# An Antibody Fv Against a Streptomyces Kinase, Read Edit by Edit

The target is a serine/threonine protein kinase from Streptomyces, and the sequence used may be just one domain of it: MRKSILAAAFAVTATAALTAPAGAVAPSSPVSAHVTPSVSAAARPSGTVPLSFSFIYRLDSSEWTQNAGRTSLTLNSCTSGSGRPFVVTLWEDGWTGDTNHGARTLTCKRGSSAVWKAPNKGDYYLSFTKGDDGDKIAGTASRTTP

The binder is an antibody Fv, a heavy chain (HC) paired with a light chain (LC), which starts out as: VH: QVQLVQSGAEVKKPGSSVKVSCKASGGSISSYPISWVRQAPGQGLEWMGWIYVYNGNTNYAQKFQGRVIITADESSNTAYMELNSLKSEDTAVYYCAKEDRDDYYSGGRLYTRYSVIWGQGTMVTVSS VL: DIVLTQTPLSLPVSLGDQASISCRSSQSLLNDLGENRLHWYLQKPGQSPKLLIYKGSNRASGVPDRFSGSGSGTDFTLKISRVEAEDLGVYFCSQKLRQIPITFGAGTKLELK

Predicted complex (target, then binder):
Amino acid sequence: MRKSILAAAFAVTATAALTAPAGAVAPSSPVSAHVTPSVSAAARPSGTVPLSFSFIYRLDSSEWTQNAGRTSLTLNSCTSGSGRPFVVTLWEDGWTGDTNHGARTLTCKRGSSAVWKAPNKGDYYLSFTKGDDGDKIAGTASRTTP
Amino acid sequence: QVQLVQSGAEVKKPGSSVKVSCKASGGSISSYPISWVRQAPGQGLEWMGWIYVYNGNTNYAQKFQGRVIITADESSNTAYMELNSLKSEDTAVYYCAKEDRDDYYSGGRLYTRYSVIWGQGTMVTVSS
Amino acid sequence: DIVLTQTPLSLPVSLGDQASISCRSSQSLLNDLGENRLHWYLQKPGQSPKLLIYKGSNRASGVPDRFSGSGSGTDFTLKISRVEAEDLGVYFCSQKLRQIPITFGAGTKLELK
Repeated sequence: MRKSILAAAFAVTATAALTAPAGAVAPSSPVSAHVTPSVSAAARPSGTVPLSFSFIYRLDSSEWTQNAGRTSLTLNSCTSGSGRPFVVTLWEDGWTGDTNHGARTLTCKRGSSAVWKAPNKGDYYLSFTKGDDGDKIAGTASRTTP
Repeated sequence: QVQLVQSGAEVKKPGSSVKVSCKASGGSISSYPISWVRQAPGQGLEWMGWIYVYNGNTNYAQKFQGRVIITADESSNTAYMELNSLKSEDTAVYYCAKEDRDDYYSGGRLYTRYSVIWGQGTMVTVSS
Repeated sequence: DIVLTQTPLSLPVSLGDQASISCRSSQSLLNDLGENRLHWYLQKPGQSPKLLIYKGSNRASGVPDRFSGSGSGTDFTLKISRVEAEDLGVYFCSQKLRQIPITFGAGTKLELK
């Protein structure tokens, strides 16, 4: 039996320490997101970017740079064994600390969406979380930035 | 431009607590996180934690978890760091620091200027 | 935690000398955007630190062009092309990666011979 390696790529902290011990501490890990290449997606600070997600209790996305303004995440697909909702938080990566721009609860269902108002041009990332009940949430989404 | 002014020096006995204030002017303490960093005499800098005043979230360095409480009062534009159960090794200058950003136009383009503003420091001496 | 190792810890100079200070990180400081999250501060005697260089190589506002930062990933260098009296003090490197505790190097004291 392999020891629940299921989170190898996702057990970004495995430390479900749940409570990042030194504040928002988790080793920086790339998100298991597929960004479907558009024309020069990395050179576009604005627009819509596809991504995929799969997590048991926590997943952090890759960072991106964006302008200030409306920022949204819309689910295109989502599967969950329990039907439990999950939380997505928009974070800004700052110099004196990370800035939490709000948590949003999503139903695991096509069309479910979260919207934020990003106050600054800066570097941002998403954190996906739910209770650690062993259920895996997986899906695809579109992230839209100004 | 944001400025940070800290409370005055304190002398404390082991086992007591200290609460250092950090008042901002020229900008809101809510816009970016405020970090607390200390420097023991002749030593380097040690990060203690930060607060994002907008939503009250805090993060503490593991070494200080359980002893440090970082808070803020938005109405007075002031952040606070309280350190409990003081020991002689807590003798240090305590700093608050805040990121600041400034947008400006040049040649029709929008630019962002980045800085980190530090308070003047507060000496806390812990001695028997 | 990410350990930052500065060398040398003390750097005696004469005014007009070129100075070079190294900072090595126990982990890569590149973020997902290819930015080096390594910063340099100067702390003059009796003062609080001041930002000199951010993200490896960008001079902060008001910092003279005799200061330059270079390096990537784990190895970084701060250079001063011609040391002036106002440059004396302690230089710290610092890192801020997302979700990781902020840490500082032990400092390099730039002082007159």

Residues are numbered sequentially along each chain, so antibody numbers won't match standard schemes. Every structure and every outcome below comes from computation, not from a laboratory measurement, and whether any of these designs really binds is unknown.

## The site

The antibody is modelled on a patch of strands and loops centered on target W95. Around that tryptophan sit several acidic target residues: E63, E92, D93, D98 and D123. Glycines G94 and G97 lie alongside, T96, T99 and N100 continue the surface, and K121 adds a positive charge.

In the starting pose, the LC brings positive charge to the acids through R37 and K96, while HC R101 pairs with E92. Both chains crowd around W95. Each variant below changes the current lead, which is replaced only when a variant is predicted to do better.

## HC CDR3, LC CDR2 and HC CDR1

What happens when HC CDR3 takes two edits, R101Y and V116T? R101 forms a salt bridge with target E92 and its side chain hydrogen-bonds to the backbone of K121. V116 rests against W95.

Result: the pair is predicted to impair binding, and the current lead stays. The model offers no reliable placement for either new side chain. Tyrosine cannot replace arginine's charge opposite E92, which may contribute, but the two edits can't be separated.

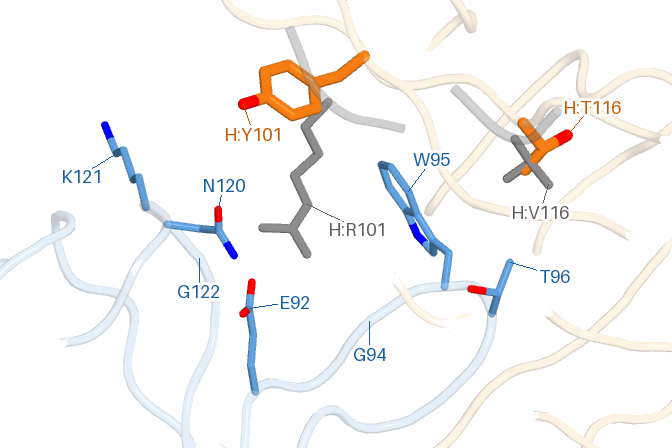
HC R101Y and V116T near target E92, W95 and K121, with the old side chains in gray, the new ones in orange and the target's residues in blue. Throughout, dashed lines are the polar contacts of just the one model drawn; the description keeps to bonds found in a majority of the models.

Can a histidine stand in for a lysine in LC CDR2? The edit is K55H, and K55 lies against W95.

Result: predicted affinity decreases, so K55 is kept. The new pose is too uncertain to read contacts from. Histidine is shorter than lysine and mostly uncharged, and either difference could matter here.

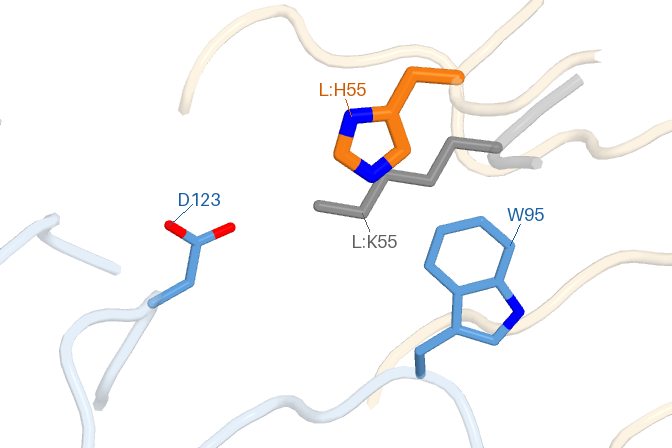
LC K55H beside target W95 and D123.

How much does HC CDR1 depend on its proline? This variant combines P33G with S115F in CDR3. The backbone of P33 hydrogen-bonds to T96 and its ring sits on G97, while S115 only grazes W95.

Result: a large predicted loss, and the lead is unchanged. No trustworthy pose emerges. Glycine has no side chain to cover G97, and phenylalanine is far bulkier than serine, so either edit could be responsible.

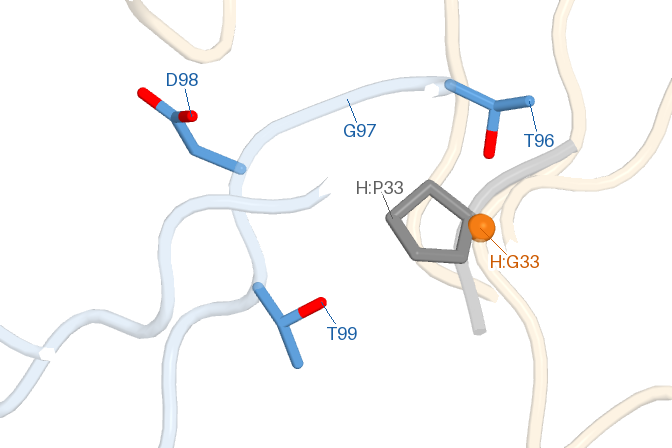
HC P33G near target T96, G97, D98 and T99.

## LC CDR1 and HC CDR2

Would a positive charge serve better than a greasy side chain at LC position 33? The edit is L33K. L33 nestles against E63, W64 and D123.

Result: predicted binding is about level with the current lead, which is retained. K33 keeps its contact with E63 and gains a salt bridge with D123, but the pose shifts. N31 loses its hydrogen bond to E63, and R37 loses its own salt bridge with D123. The new charge pair probably offsets what is lost elsewhere.

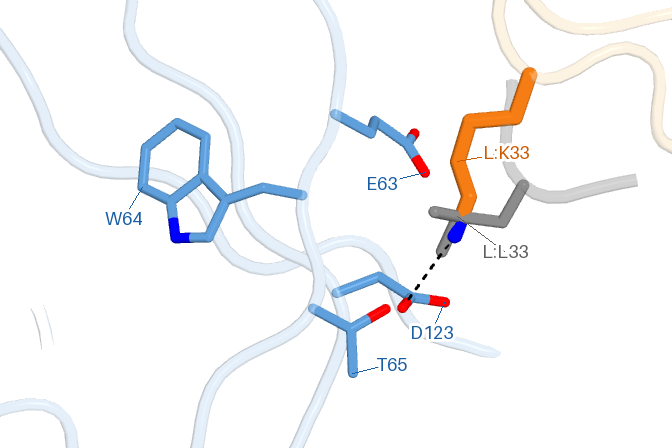
LC L33K near target E63, W64, T65 and D123.

Does HC CDR2 need its large tryptophan? The edit is W50S, and W50 covers G97 and D98.

Result: essentially no predicted change, and W50 stays in the lead. S50 merely brushes T96 and G97 in a shifted pose, where LC D32 also comes close to the like-charged E63. The contacts don't explain why losing so large a side chain costs so little.

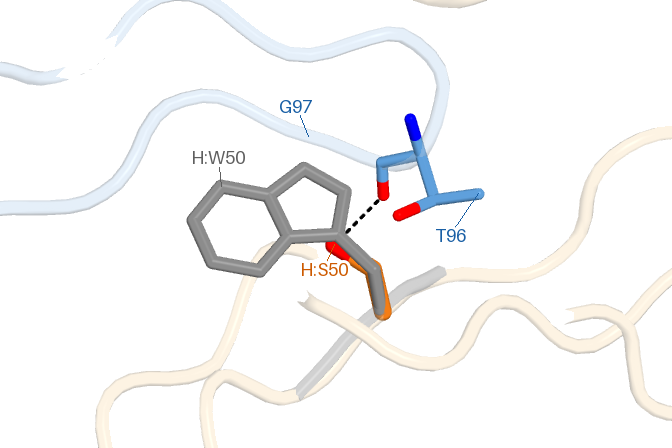
HC W50S near target T96 and G97.

## The LC loops around D93 and W95

Is histidine enough where LC CDR1 meets two acids? The edit is R37H. R37 makes salt bridges with both D93 and D123.

Result: the variant underperforms the lead in silico and is dropped. Its pose is not dependable. Histidine is mostly neutral at ordinary pH, so weaker charge pairing is a likely reason.

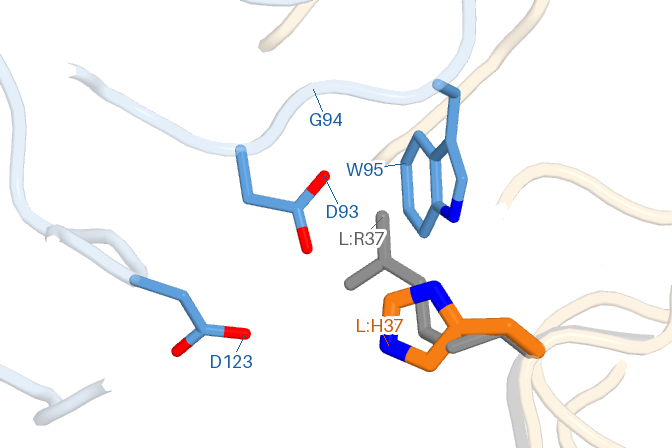
LC R37H near target D93, G94, W95 and D123.

What if the residues flanking W95 are exchanged for a larger ring and a charge? The edits are LC H39W and LC Y54R. H39 both hydrogen-bonds to W95 and stacks its bulk against it, and Y54 touches the same tryptophan.

Result: binding is predicted to diminish, and the lead holds. Neither new residue can be placed with confidence. Tryptophan may be too large for the space histidine fills, though the arginine could equally be at fault.

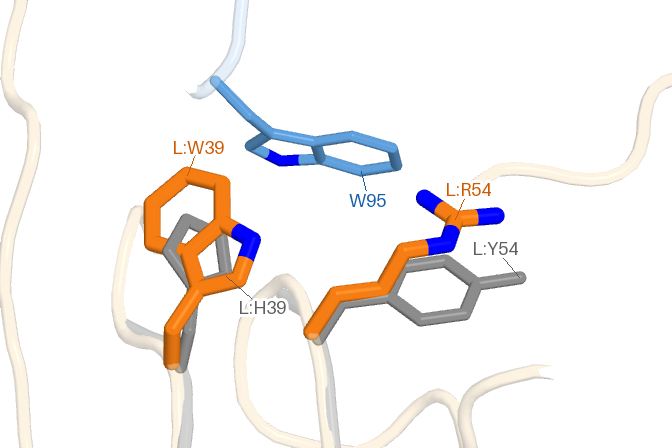
LC H39W and Y54R around target W95.

Can the LC give up two lysines at once? The edits are K55L and K96H. K55 lies on W95. K96 does more: it makes salt bridges with D93 and D98, its side chain hydrogen-bonds to the backbone of G94, and it covers G94, W95 and G97.

Result: a large predicted loss, so both lysines remain. Again there is no pose worth interpreting. The variant removes positive charge beside an acidic surface, a plausible cause, but it doesn't show how much each lysine contributes.

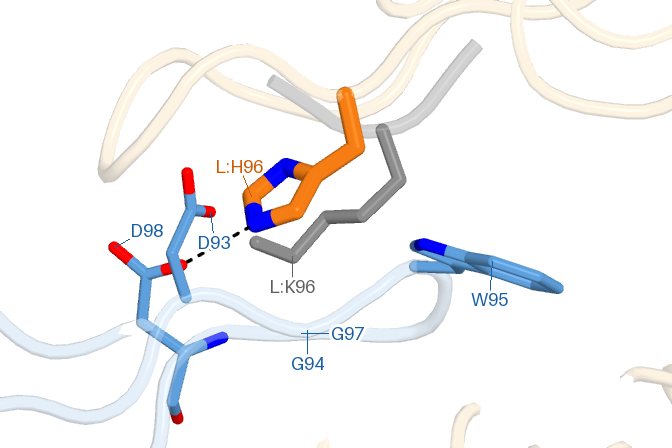
LC K96H near target D93, G94, W95, G97 and D98.

## HC CDR2 beside N100

What does a single negative charge do in HC CDR2? The edit is N57D, and N57 has only slight contact with N100.

Result: N57D is predicted to boost binding by a wide margin and becomes the current lead. D57 itself makes only light contact with W91 and N100. The pose shifts around it: LC R37 now lies against W95 but gives up its salt bridge with D123, and LC Y54 leaves W95. These mixed changes don't account for so large a gain.

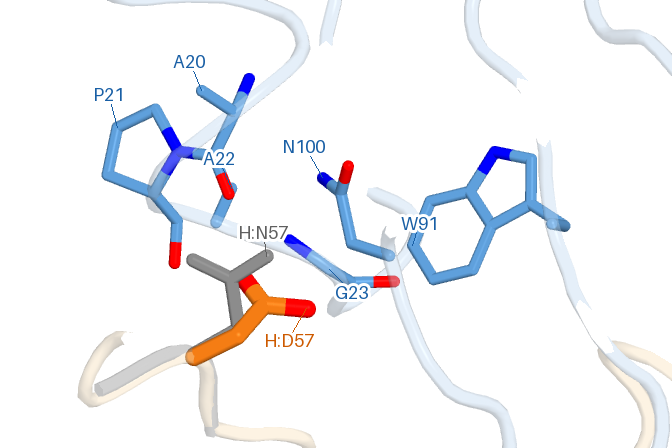
HC N57D near target W91 and N100, with A20 to G23 also drawn.

## LC CDR1 along E63 and D93

Is an aspartate facing a glutamate a liability? The edit is LC D32G. In the new lead, D32 touches S62 and its side chain hydrogen-bonds to the backbone of E63, even though the like-charged side chain of E63 is close.

Result: the edit is predicted to impair binding, and D32 stays. G32 just skims E63, and the pose moves. The lost hydrogen bond probably matters more than any relief from repulsion.

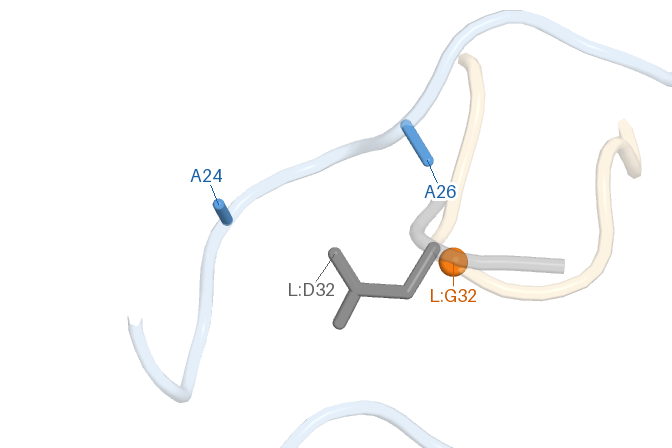
LC D32G, with target A24 and A26 drawn.

If R37 needs its positive charge, will lysine do? The edit is LC R37K. In this lead, R37 makes a salt bridge with D93, hydrogen-bonds through its side chain to the backbone of G94 and lies on W95.

Result: predicted affinity decreases, and arginine is kept. K37 reaches both D93 and D123, and Y54 returns to W95, yet K37's own contacts with G94 and W95 are gone. Charge alone seems not to be enough here.

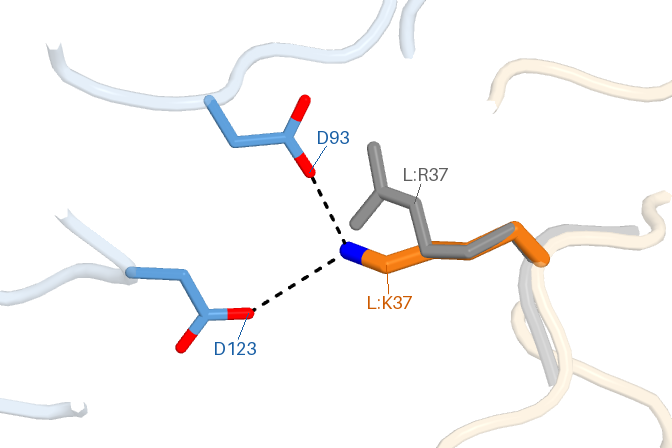
LC R37K near target D93 and D123.

## HC CDR loops, in and out of contact

Do residues away from the target matter? The edits are HC Y54G in CDR2 and HC S106D in CDR3. Neither original residue has a lasting contact with the target.

Result: the pair outperforms the lead in silico and replaces it. G54 and D106 don't settle on the target either, so the contacts offer no explanation, and the gain can't be assigned to one edit.

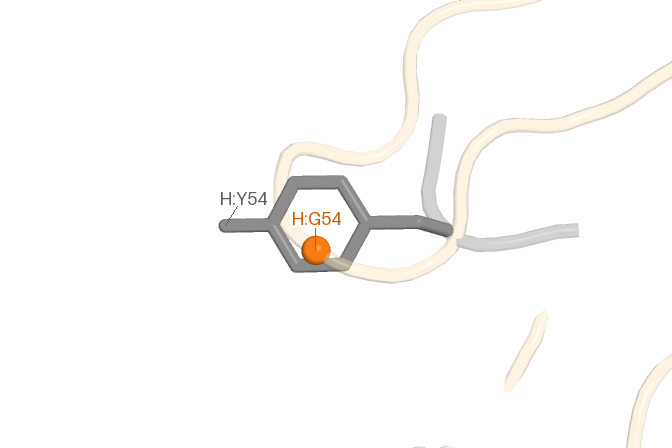
HC Y54G, with no target residue close enough to be drawn.

Can alanine replace the CDR1 proline? This time HC P33A is made alone. P33's backbone hydrogen-bonds to T96, and its ring covers G97, D98 and T99.

Result: a large predicted loss, and P33 remains. The model cannot place A33 convincingly. Alanine's smaller side chain offers less surface to those three residues, which may be part of the reason.

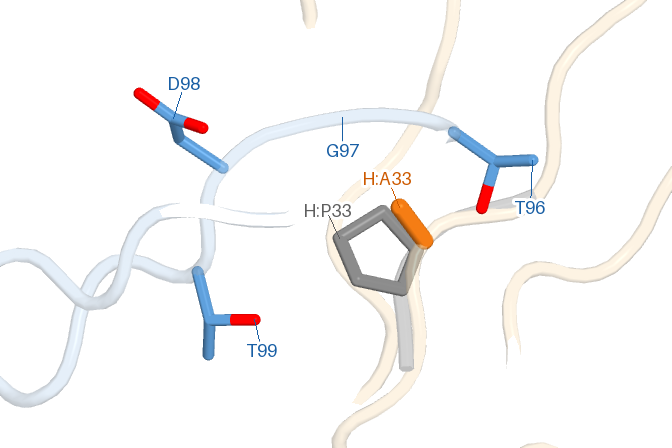
HC P33A near target T96, G97, D98 and T99.

What does trimming a neighboring CDR2 side chain do? The edit is HC V53A, at a position with no stable target contact.

Result: a plain predicted gain, making this the current lead. A53 doesn't engage the target either, so the cause must lie outside the listed contacts and remains open.

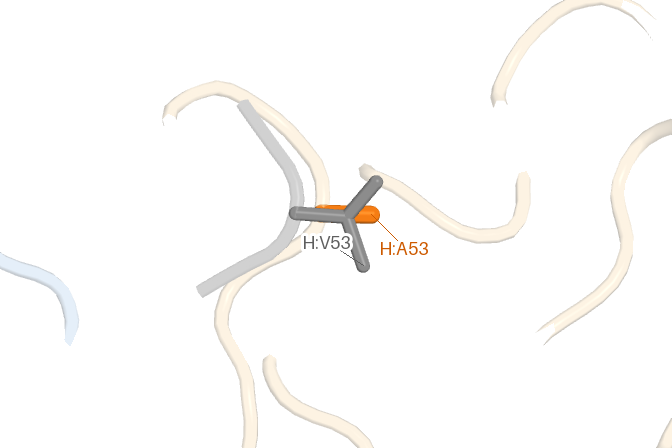
HC V53A, with no target residue close enough to be drawn.

## LC CDR1 and HC CDR2, revisited

Can LC CDR1 hold its place with both N31D and L33Y? N31's side chain hydrogen-bonds to E63, and L33 sits against E63, W64 and D123.

Result: predicted binding falls sharply, and the lead survives. In the shifted pose neither D31 nor Y33 keeps a steady contact, and HC W50, HC D57 and LC D32 each lose one too. Placing D31 near the like-charged E63 may be unfavorable, but L33Y could be as much to blame.

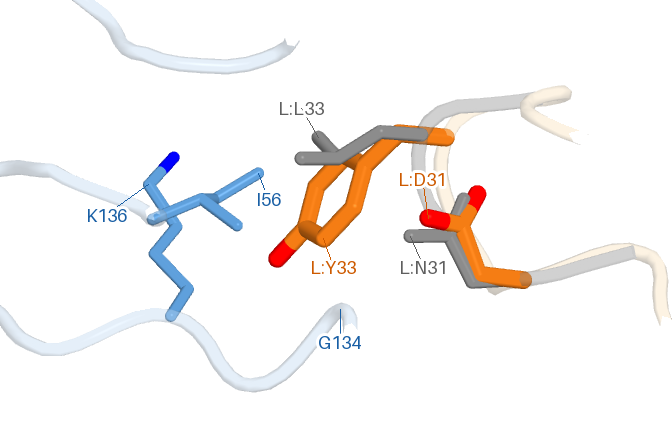
LC N31D and L33Y, with target I56, G134 and K136 drawn.

Can new polar contacts improve the HC side? The edits are Y52N in CDR2 and T112E in CDR3. Y52 rests on T99, and T112 just reaches K121.

Result: the variant is predicted to bind less well, so the lead stands. N52 still touches T99 and its side chain hydrogen-bonds to the backbone of D98, while E112 forms a salt bridge with K121. However, HC E99 loses G94, HC R101 loses its hydrogen bond to the backbone of D93, and LC K55 leaves W95. Those losses may outweigh the additions.

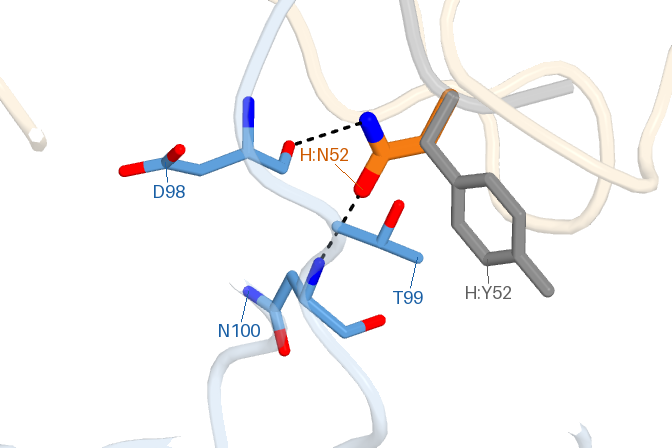
HC Y52N near target D98, T99 and N100.

## The final design

The best design carries four HC edits, V53A, Y54G, N57D and S106D, and an unchanged LC. Its predicted binding is far better than the starting antibody's, and its modelled interface is confident. The sequence is: VH: QVQLVQSGAEVKKPGSSVKVSCKASGGSISSYPISWVRQAPGQGLEWMGWIYAGNGDTNYAQKFQGRVIITADESSNTAYMELNSLKSEDTAVYYCAKEDRDDYYDGGRLYTRYSVIWGQGTMVTVSS VL: DIVLTQTPLSLPVSLGDQASISCRSSQSLLNDLGENRLHWYLQKPGQSPKLLIYKGSNRASGVPDRFSGSGSGTDFTLKISRVEAEDLGVYFCSQKLRQIPITFGAGTKLELK

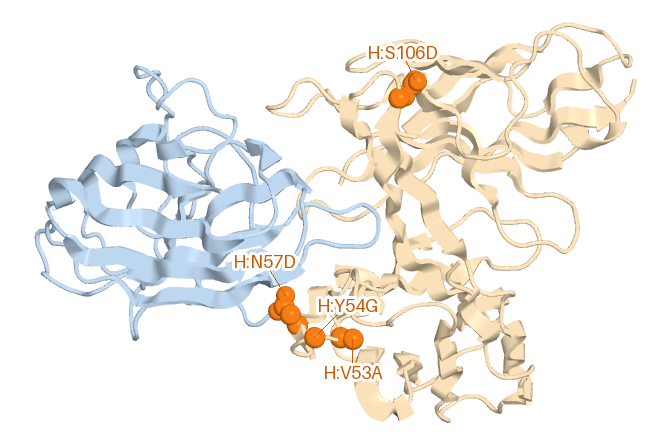
The whole final complex, with the target in pale blue, the binder in pale orange and the side chains that differ from the start as orange spheres.

## What this target wants from a binder

The predictions favor positive charge from the LC facing the target's acids. Position 37 is the clearest case: it wants arginine, since neither histidine nor lysine holds up. Lysine is favored at LC 55, and probably at LC 96, although K96 was changed only together with K55. HC R101 likewise looks useful opposite E92, but it was tested only in a pair.

HC position 33 wants proline. Alanine alone is predicted to be much worse, and glycine fared badly in a pair. LC D32 is worth keeping for its hydrogen bond to the E63 backbone, despite the nearby like charge. LC 33 tolerates leucine or lysine, while tyrosine is doubtful, having been tried only alongside N31D. HC W50 appears replaceable, at least in the starting design.

In HC CDR2, aspartate at 57 and alanine at 53 are each favored on their own, for reasons the contacts don't reveal. The Y54G and S106D pair helps too, with its credit unassigned. What to avoid is stripping positive charge from the LC, shrinking HC P33, or trusting one added salt bridge or hydrogen bond to pay for contacts lost elsewhere.